Mutating a minibinder against the ChsH2 C-terminal OB-fold domain-containing protein from Mycobacteriales

Target: MSMSSAEPALYQVDSRGVPILYGARDSTGFVSFPYQGAGSLLTGEDGTALRRVRLSGRGRIVARATVHRHPAGDIAVPFTVASIVLEEGPLVRGILAGAGYGAVGDNVRATTVAVPESGNTVCELRFEVVSEEGPR

Starting binder: MLELYYKEFDIYANAPKPENEEEIERLAEELGAEVYYFDVSMGGEEVKIYILFTKDNRMYPVAPKPVKNPREIVDLAVSIAETLSRLRRRRRN

In silico complex, binder last:
């Protein structure tokens, strides 16, 4: 069974389904997401040199919206989309794992959920709250 | 119209309350719009918002009171619409 990203333009997945997010760092140190993937930019000889960097996938929720109604009713509600500022700076938006899970200010990490598809496993990106507290 | 105004639109005072869903349905039918309903949390604020989203990418946000960051609400609504579009493509296959 092979694992693939549901959105390969945004993230890759490893053999365990762990998401791999690549950003682009410019000459001033600013990081953007996603990395465009146009390999010629990595040479940098005659243009802006953008370095591909692997992002940690960790960030903080700065806003969220829990959807209770949408047209057609073909996708289960509720679900929550959050605005997340990644450690490296970029703002991304994604589905929180579990409806209503996580609050503004919570730390999150990128993860995936597996969906079987035609003999493959497709990994959809999610963000989940990281527990920072508690005894071990 | 909302494509031009989503950065500048004002989610004020004319928002229907939840008990007025029939009015929202009539407005949605009149505009040819799809109806979304969100609970939004940001900056210590909690807001219940209806979005009437037309097929030509126009949005008519309807909220019971002014919001502090209407741009973030629009960005979340767009992200929700894009998310639903992706999920629907996978479910239909």
């Amino acid at each position: 069974m092979s694992m693939s990203s549901a959105e390969p333009a945004l993230y890759q997945v490893d053999s365990r389904g762990v998401p791999i997010l690549y950003g682009a760092r410019d000459s001033t140190g600013f990081v953007s997401f996603p990395y465009q993937g146009a390999g010629s930019l990595l040479t940098g000889e005659d243009g802006t040199a953008l370095r591909r960097v692997r992002l940690s996938g960790r960030g903080r929720i700065v806003a969220r919206a829990t959807v209770h109604r949408h047209p057609a009713g073909d996708i289960a509600v509720p679900f929550t989309v959050a605005s997340i500022v990644l450690e490296e700076g970029p703002l991304v938006r994604g589905i929180l794992a579990g409806a209503g899970y996580g609050a503004v200010g919570d730390n999150v990490r990128a993860t995936t959920v597996a969906v079987p598809e035609s003999g493959n496993t497709v990994c959809e990106l999610r963000f989940e709250v990281v527990s920072e507290e508690g005894p071990r | 119209m909302l494509e031009l105004y989503y950065k500048e639109f004002d989610i004020y005072a004319n928002a229907p309350k939840p008990e007025n869903e029939e009015e929202i349905e009539r407005l949605a039918e009149e505009l040819g719009a799809e109806v979304y309903y969100f609970d939004v949390s940001m900056g210590g604020e909690e807001v219940k918002i209806y979005i009437l989203f037309t097929k030509d990418n126009r949005m008519y946000p309807v909220a019971p009171k002014p919001v502090k960051n209407p741009r973030e609400i629009v960005d979340l609504a767009v992200s929700i619409a894009e998310t639903l579009s992706r999920l629907r493509r996978r479910r239909r296959n």

All structures, and all verdicts on whether binding rose, fell or held, were computed rather than measured.

1. With Met42→Pro, the predicted interaction suffered badly relative to the template, the best design so far. Met42, on the binder's first strand, had rested against target Ala63, but the variant could not be docked reliably. Proline probably distorted a strand that pairs with the target's own.

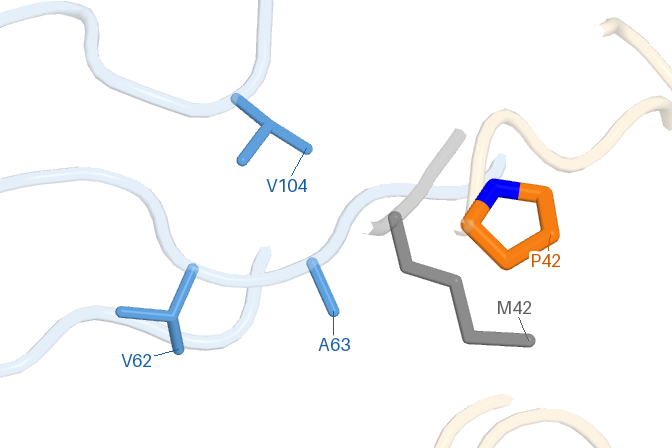
Met42→Pro near target Val62, Ala63 and Val104, with the old side chain gray, the new one orange and the target's residues blue. Each close-up shows one of several predicted models, with close polar atoms joined by dashes; the text counts only contacts that most of the models share.

2. With Glu25→Lys in place, predicted binding was weaker. Glu25, in the second helix, had formed a salt bridge with target Arg69, whereas the lysine lay against target His70. Binder Glu34 also left target Pro71 and approached the like-charged Asp74. Reversing the charge likely removed an anchor and unsettled this end of the interface.

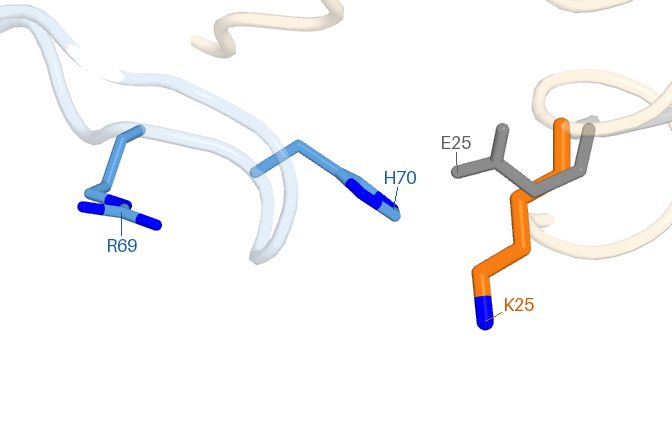
Glu25→Lys with target Arg69 and His70.

3. The binder bearing Ser41→Pro was predicted to hold less well than the template. The Ser41 backbone had hydrogen-bonded to that of target Arg64. Proline, lacking an amide hydrogen, kept no lasting contact, and neighboring Met42 came off target Ala63, suggesting that the strand pairing had frayed.

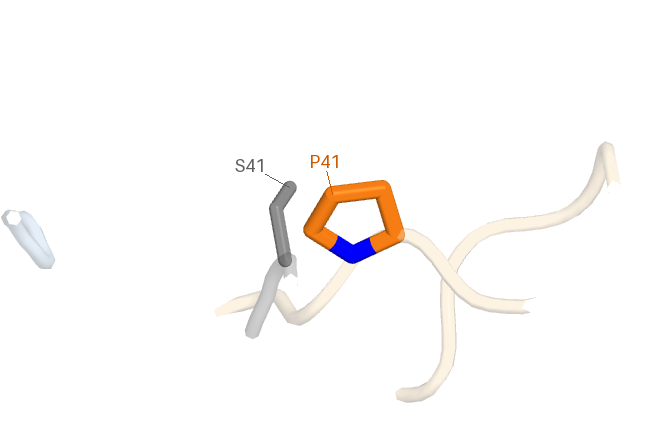
Ser41→Pro, with the old binder overlaid on the new pose and no target residue near enough to draw.

4. Here Asp39→Ile, Ser41→Tyr and Arg88→Lys sharply lowered predicted binding. Asp39 and Ser41 had paired with the backbone of target Thr66 and Arg64, while Arg88, in the third helix, had formed a salt bridge with target Asp74. No trustworthy complex emerged, and the blame could not be assigned to one mutation.

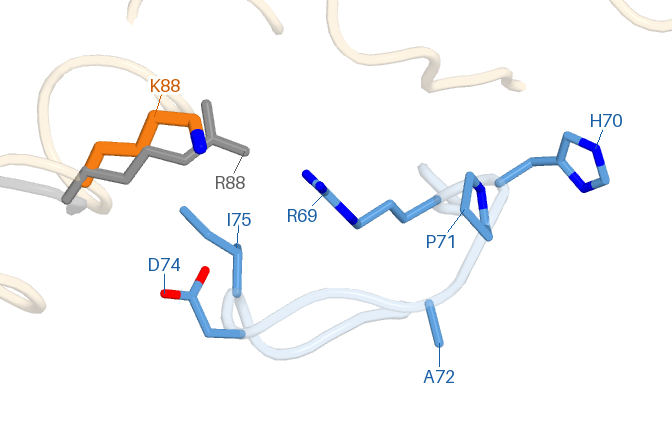
Arg88→Lys with the target stretch from Arg69 to Ile75.

5. The modelled interaction suffered greatly with Ile80→Leu. Both side chains reached from the third helix to target Val67 and Val81. However, binder Glu72 lost its bonds to target Ser83 and Arg93, and binder Leu84 left target Ile75. Leucine's different branching may have displaced the helix, though the contacts hardly explain so large a loss.

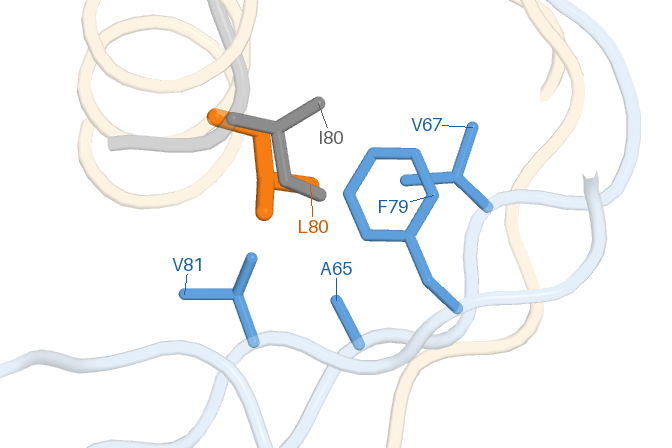
Ile80→Leu among target Ala65, Val67, Phe79 and Val81.

6. The variant with Ser41→Gln, Leu84→Tyr and Arg86→Tyr was expected to bind more weakly. Gln41 kept its backbone pairing and reached target Val104. Tyr84 gained a hydrogen bond to target Asp74 but gave up Phe79, and Tyr86 could not preserve the salt bridge to target Glu7. The new contacts apparently did not repay the losses, although no mutation was isolated.

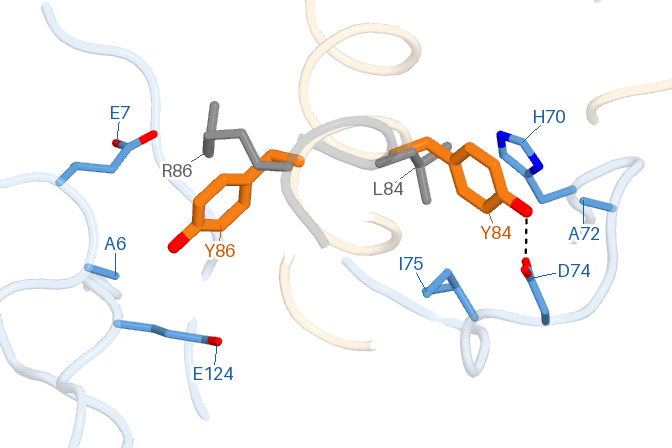
Leu84→Tyr and Arg86→Tyr with target residues including Glu7, His70, Asp74 and Ile75.

7. The binder carrying Asp39→Tyr held less well in the prediction. Asp39 had made a backbone hydrogen bond to target Thr66 and a further hydrogen bond to His68. Tyrosine merely grazed the target strand, and binder Glu25 lost its salt bridge with target Arg69. The ring was probably too bulky for close pairing.

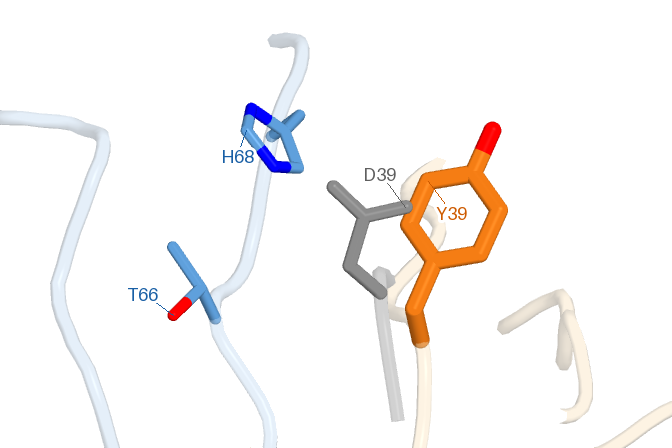
Asp39→Tyr with target Thr66 and His68.

8. Here Arg88→Lys raised predicted binding, and the variant became the template. Arginine had hydrogen-bonded to target His70, formed a salt bridge with Asp74 and touched Ile75, whereas lysine simply leaned on Ala72. These contacts do not explain the gain. The result did suggest that the fourth variant's trouble lay with its strand mutations.

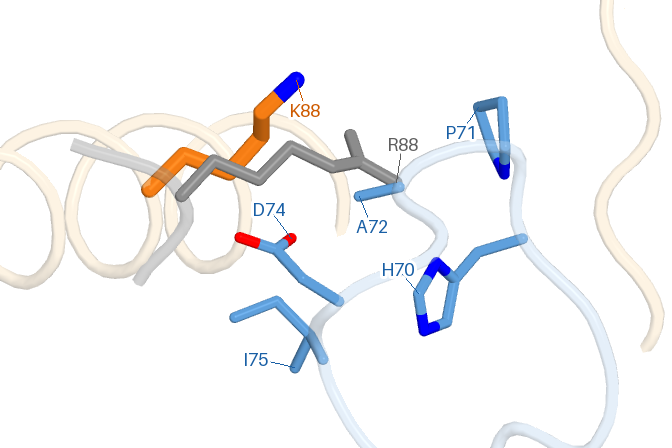
Arg88→Lys beside target His70, Pro71, Ala72, Asp74 and Ile75.

9. The predicted interaction benefited from Lys7→Phe, Tyr37→Val and Thr83→Asp, and all three were carried into the new template. Binder position 7 stayed off the target. Val37, a good strand former, kept the backbone bonds to target His68 and Arg69, its side chain now meeting Arg69 instead of His68. Asp83 exchanged contact with target Ile95 for a salt bridge to Arg93, which binder Glu72 released. Either interface change could have helped, but neither was tested alone.

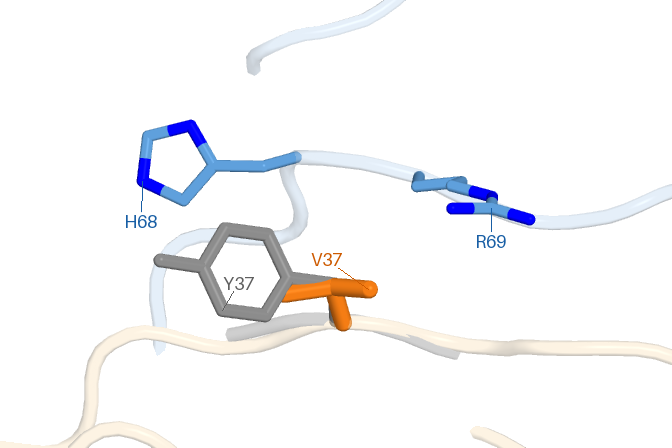
Tyr37→Val with target His68 and Arg69.

10. With Lys68→Glu, Leu76→Phe and Leu87→Arg, predicted binding was about the same, so the template stood. Binder position 68, in a loop, had no persistent contact either way. Phe76, in the third helix, spread from target Ala65 onto Ala63, Arg64 and Ser83, but binder Val40 left Ala65 and Arg87 lost leucine's contact with target Ile75. Gains and losses may have cancelled.

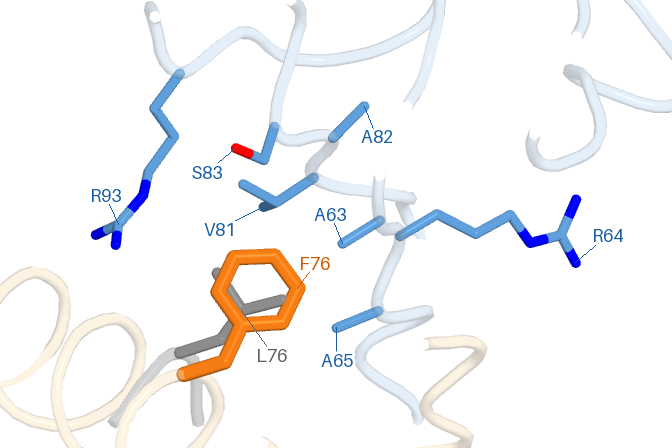
Leu76→Phe with target residues including Ala63, Arg64, Ala65 and Ser83.

11. The binder bearing Ser41→Glu, Lys48→Arg and Lys88→Ala was predicted to hold about as well as the template. Glu41 retained the backbone bond to target Arg64 and reached Val104, while Arg48, on the second strand, newly brushed target His68. Ala88 still touched target Ala72, suggesting that a long, charged side chain was dispensable there.

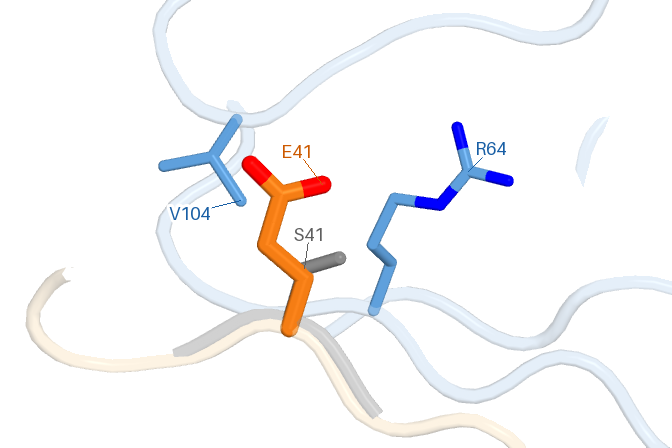
Ser41→Glu with target Arg64 and Val104.

12. Here Ile80→Val lowered predicted binding. Valine still met target Val81, while binder Leu76 and Leu84 picked up target Arg64 and Val67, perhaps as the helix settled over a smaller side chain. Since leucine had also fared worse, this hydrophobic site seemed to need both the size and the shape of isoleucine.

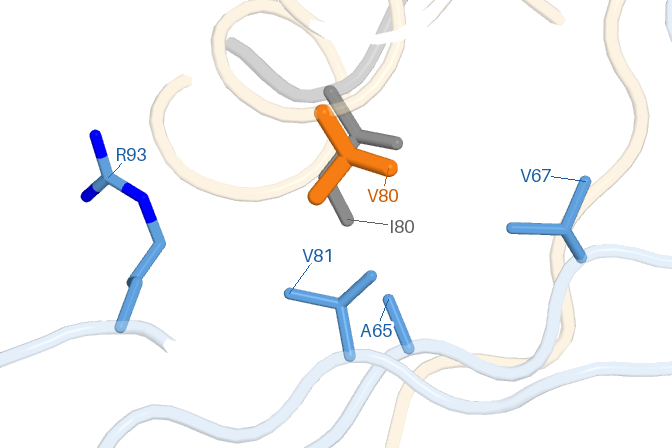
Ile80→Val among target Ala65, Val67, Val81 and Arg93.

13. The modelled interaction was essentially unaffected by Asn93→Leu. This is the binder's last residue, and neither side chain engaged the target consistently, so the added hydrophobicity presumably had nothing to act on.

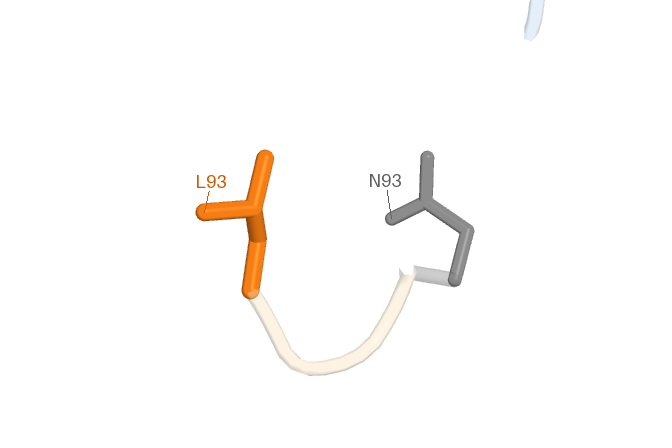
Asn93→Leu, with the old binder overlaid on the new pose and no target residue within drawing range.

14. With Phe38→Met, Ser41→Glu and Leu87→Arg, expected binding changed little. Met38 took over the ring's contact with target Val67, and Arg87 this time stayed against target Ile75. Glu41 added a salt bridge with target Arg64, a sensible charge match that brought no net gain in this combination.

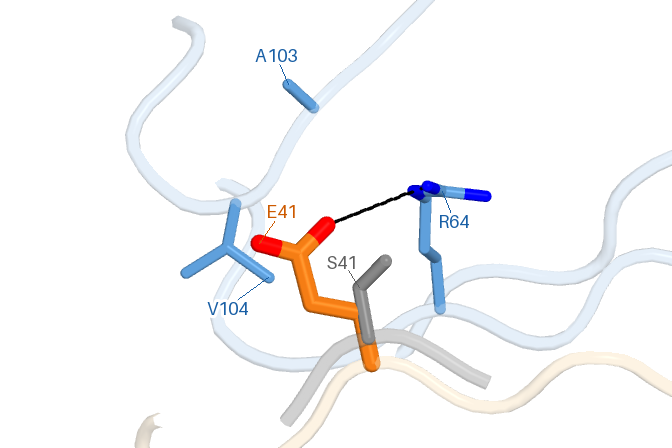
Ser41→Glu with target Arg64, Ala103 and Val104.

15. The binder carrying Tyr36→Asp, Leu76→Phe and Asn93→His was predicted to hold less well. Tyr36, on the first strand, had lain against target His70 and Pro71, whereas aspartate offered only a hydrogen bond to His70. Phe76 broadened its contacts as before, and His93 remained clear of the target. Losing the aromatic ring at position 36 was the likeliest cause, though it was not isolated.

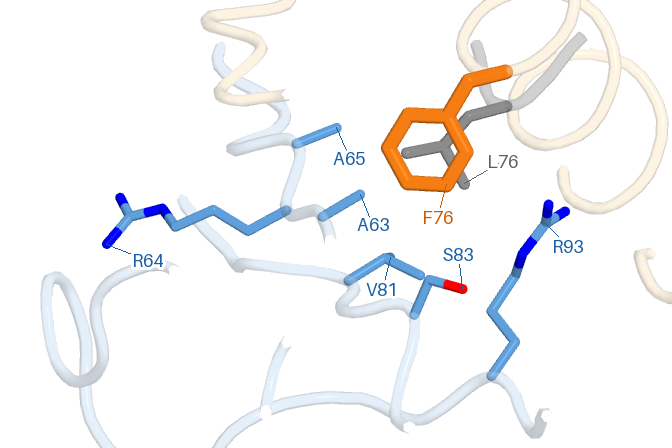
Leu76→Phe with target residues including Ala63, Ala65, Ser83 and Arg93.

16. Here Leu76→Phe alone kept predicted binding steady, and the leucine was retained. The ring again covered target Ala63, Arg64, Ala65 and Ser83 while binder Val40 lost Ala65, so it seemed to trade one contact for others. This strengthened the suspicion of Asp36 in the previous variant.

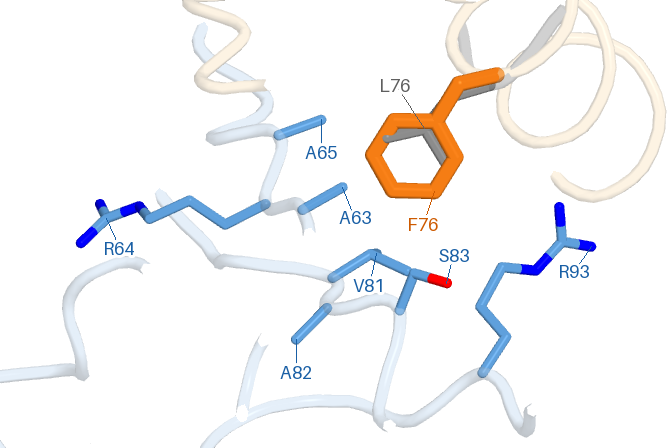
Leu76→Phe with the target stretches Ala63 to Ala65 and Val81 to Ser83, and Arg93.

17. The predicted interaction was largely unchanged by Phe38→Met, and the template stayed. Methionine reached from the first strand to target Val67 just as phenylalanine had, implying that a long hydrophobic side chain sufficed without being aromatic.

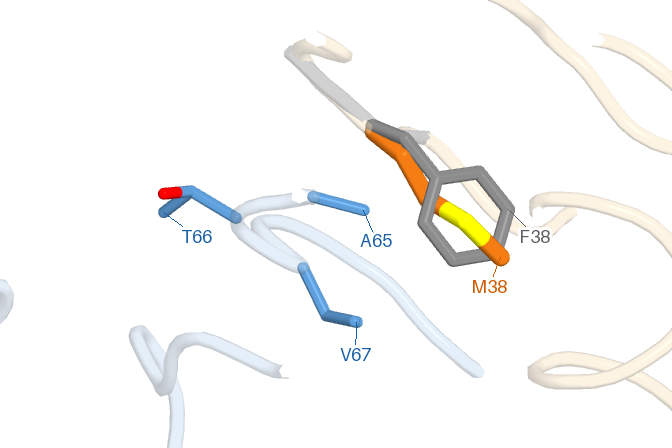
Phe38→Met with target Ala65, Thr66 and Val67.

18. With Phe38→Val, predicted binding was far weaker, and no dependable complex was obtained. Valine is hydrophobic and suits a strand, but it was probably too short to fill the space over target Val67 that phenylalanine and methionine had occupied.

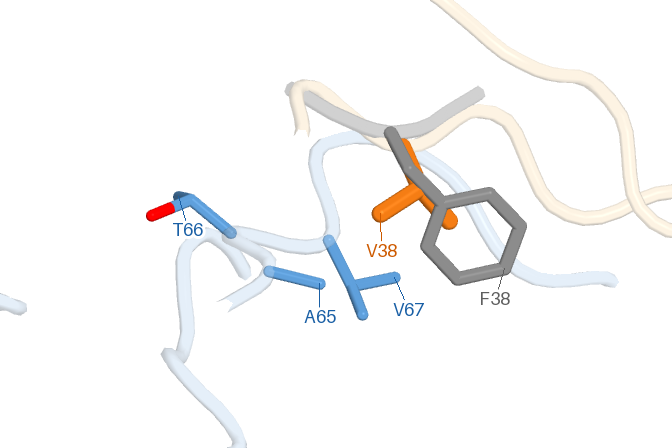
Phe38→Val with target Ala65, Thr66 and Val67.

The best design was the ninth variant, carrying Lys7→Phe, Tyr37→Val, Thr83→Asp and Arg88→Lys. It had a confidently modelled interface and was predicted to bind far better than the starting binder.

Final binder: MLELYYFEFDIYANAPKPENEEEIERLAEELGAEVYVFDVSMGGEEVKIYILFTKDNRMYPVAPKPVKNPREIVDLAVSIAEDLSRLKRRRRN

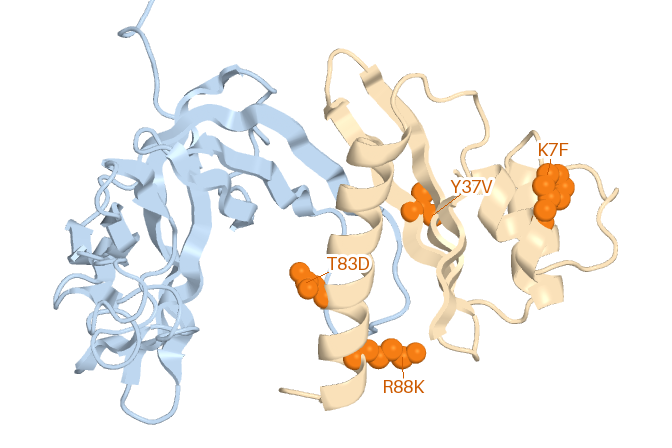
The final complex, with the target pale blue, the binder pale orange and the side chains that differ from the start as orange spheres.

For this target, the predictions favor a binder strand that pairs through positions 37, 39 and 41 with the target backbone from Arg64 to Arg69, with a helix covering the adjacent hydrophobic surface. In the binder they favor a long hydrophobic residue at 38 over target Val67, isoleucine at 80 against target Val81, and an acid at 25 facing target Arg69. Aspartate at 39 is worth keeping, as, on less direct evidence, are tyrosine at 36, leucine at 84 and an acid at 83 facing target Arg93. Lysine is preferred to arginine at 88, while 76 accepts leucine or phenylalanine and the terminal residue seems to matter little.

The predictions disfavor proline at 41 or 42, tyrosine at 39, a positive charge at 25, a short side chain at 38 and even conservative substitutions at 80. Extra contacts alone did not reliably improve predicted binding, so intact strand pairing and a close hydrophobic fit appear to come first.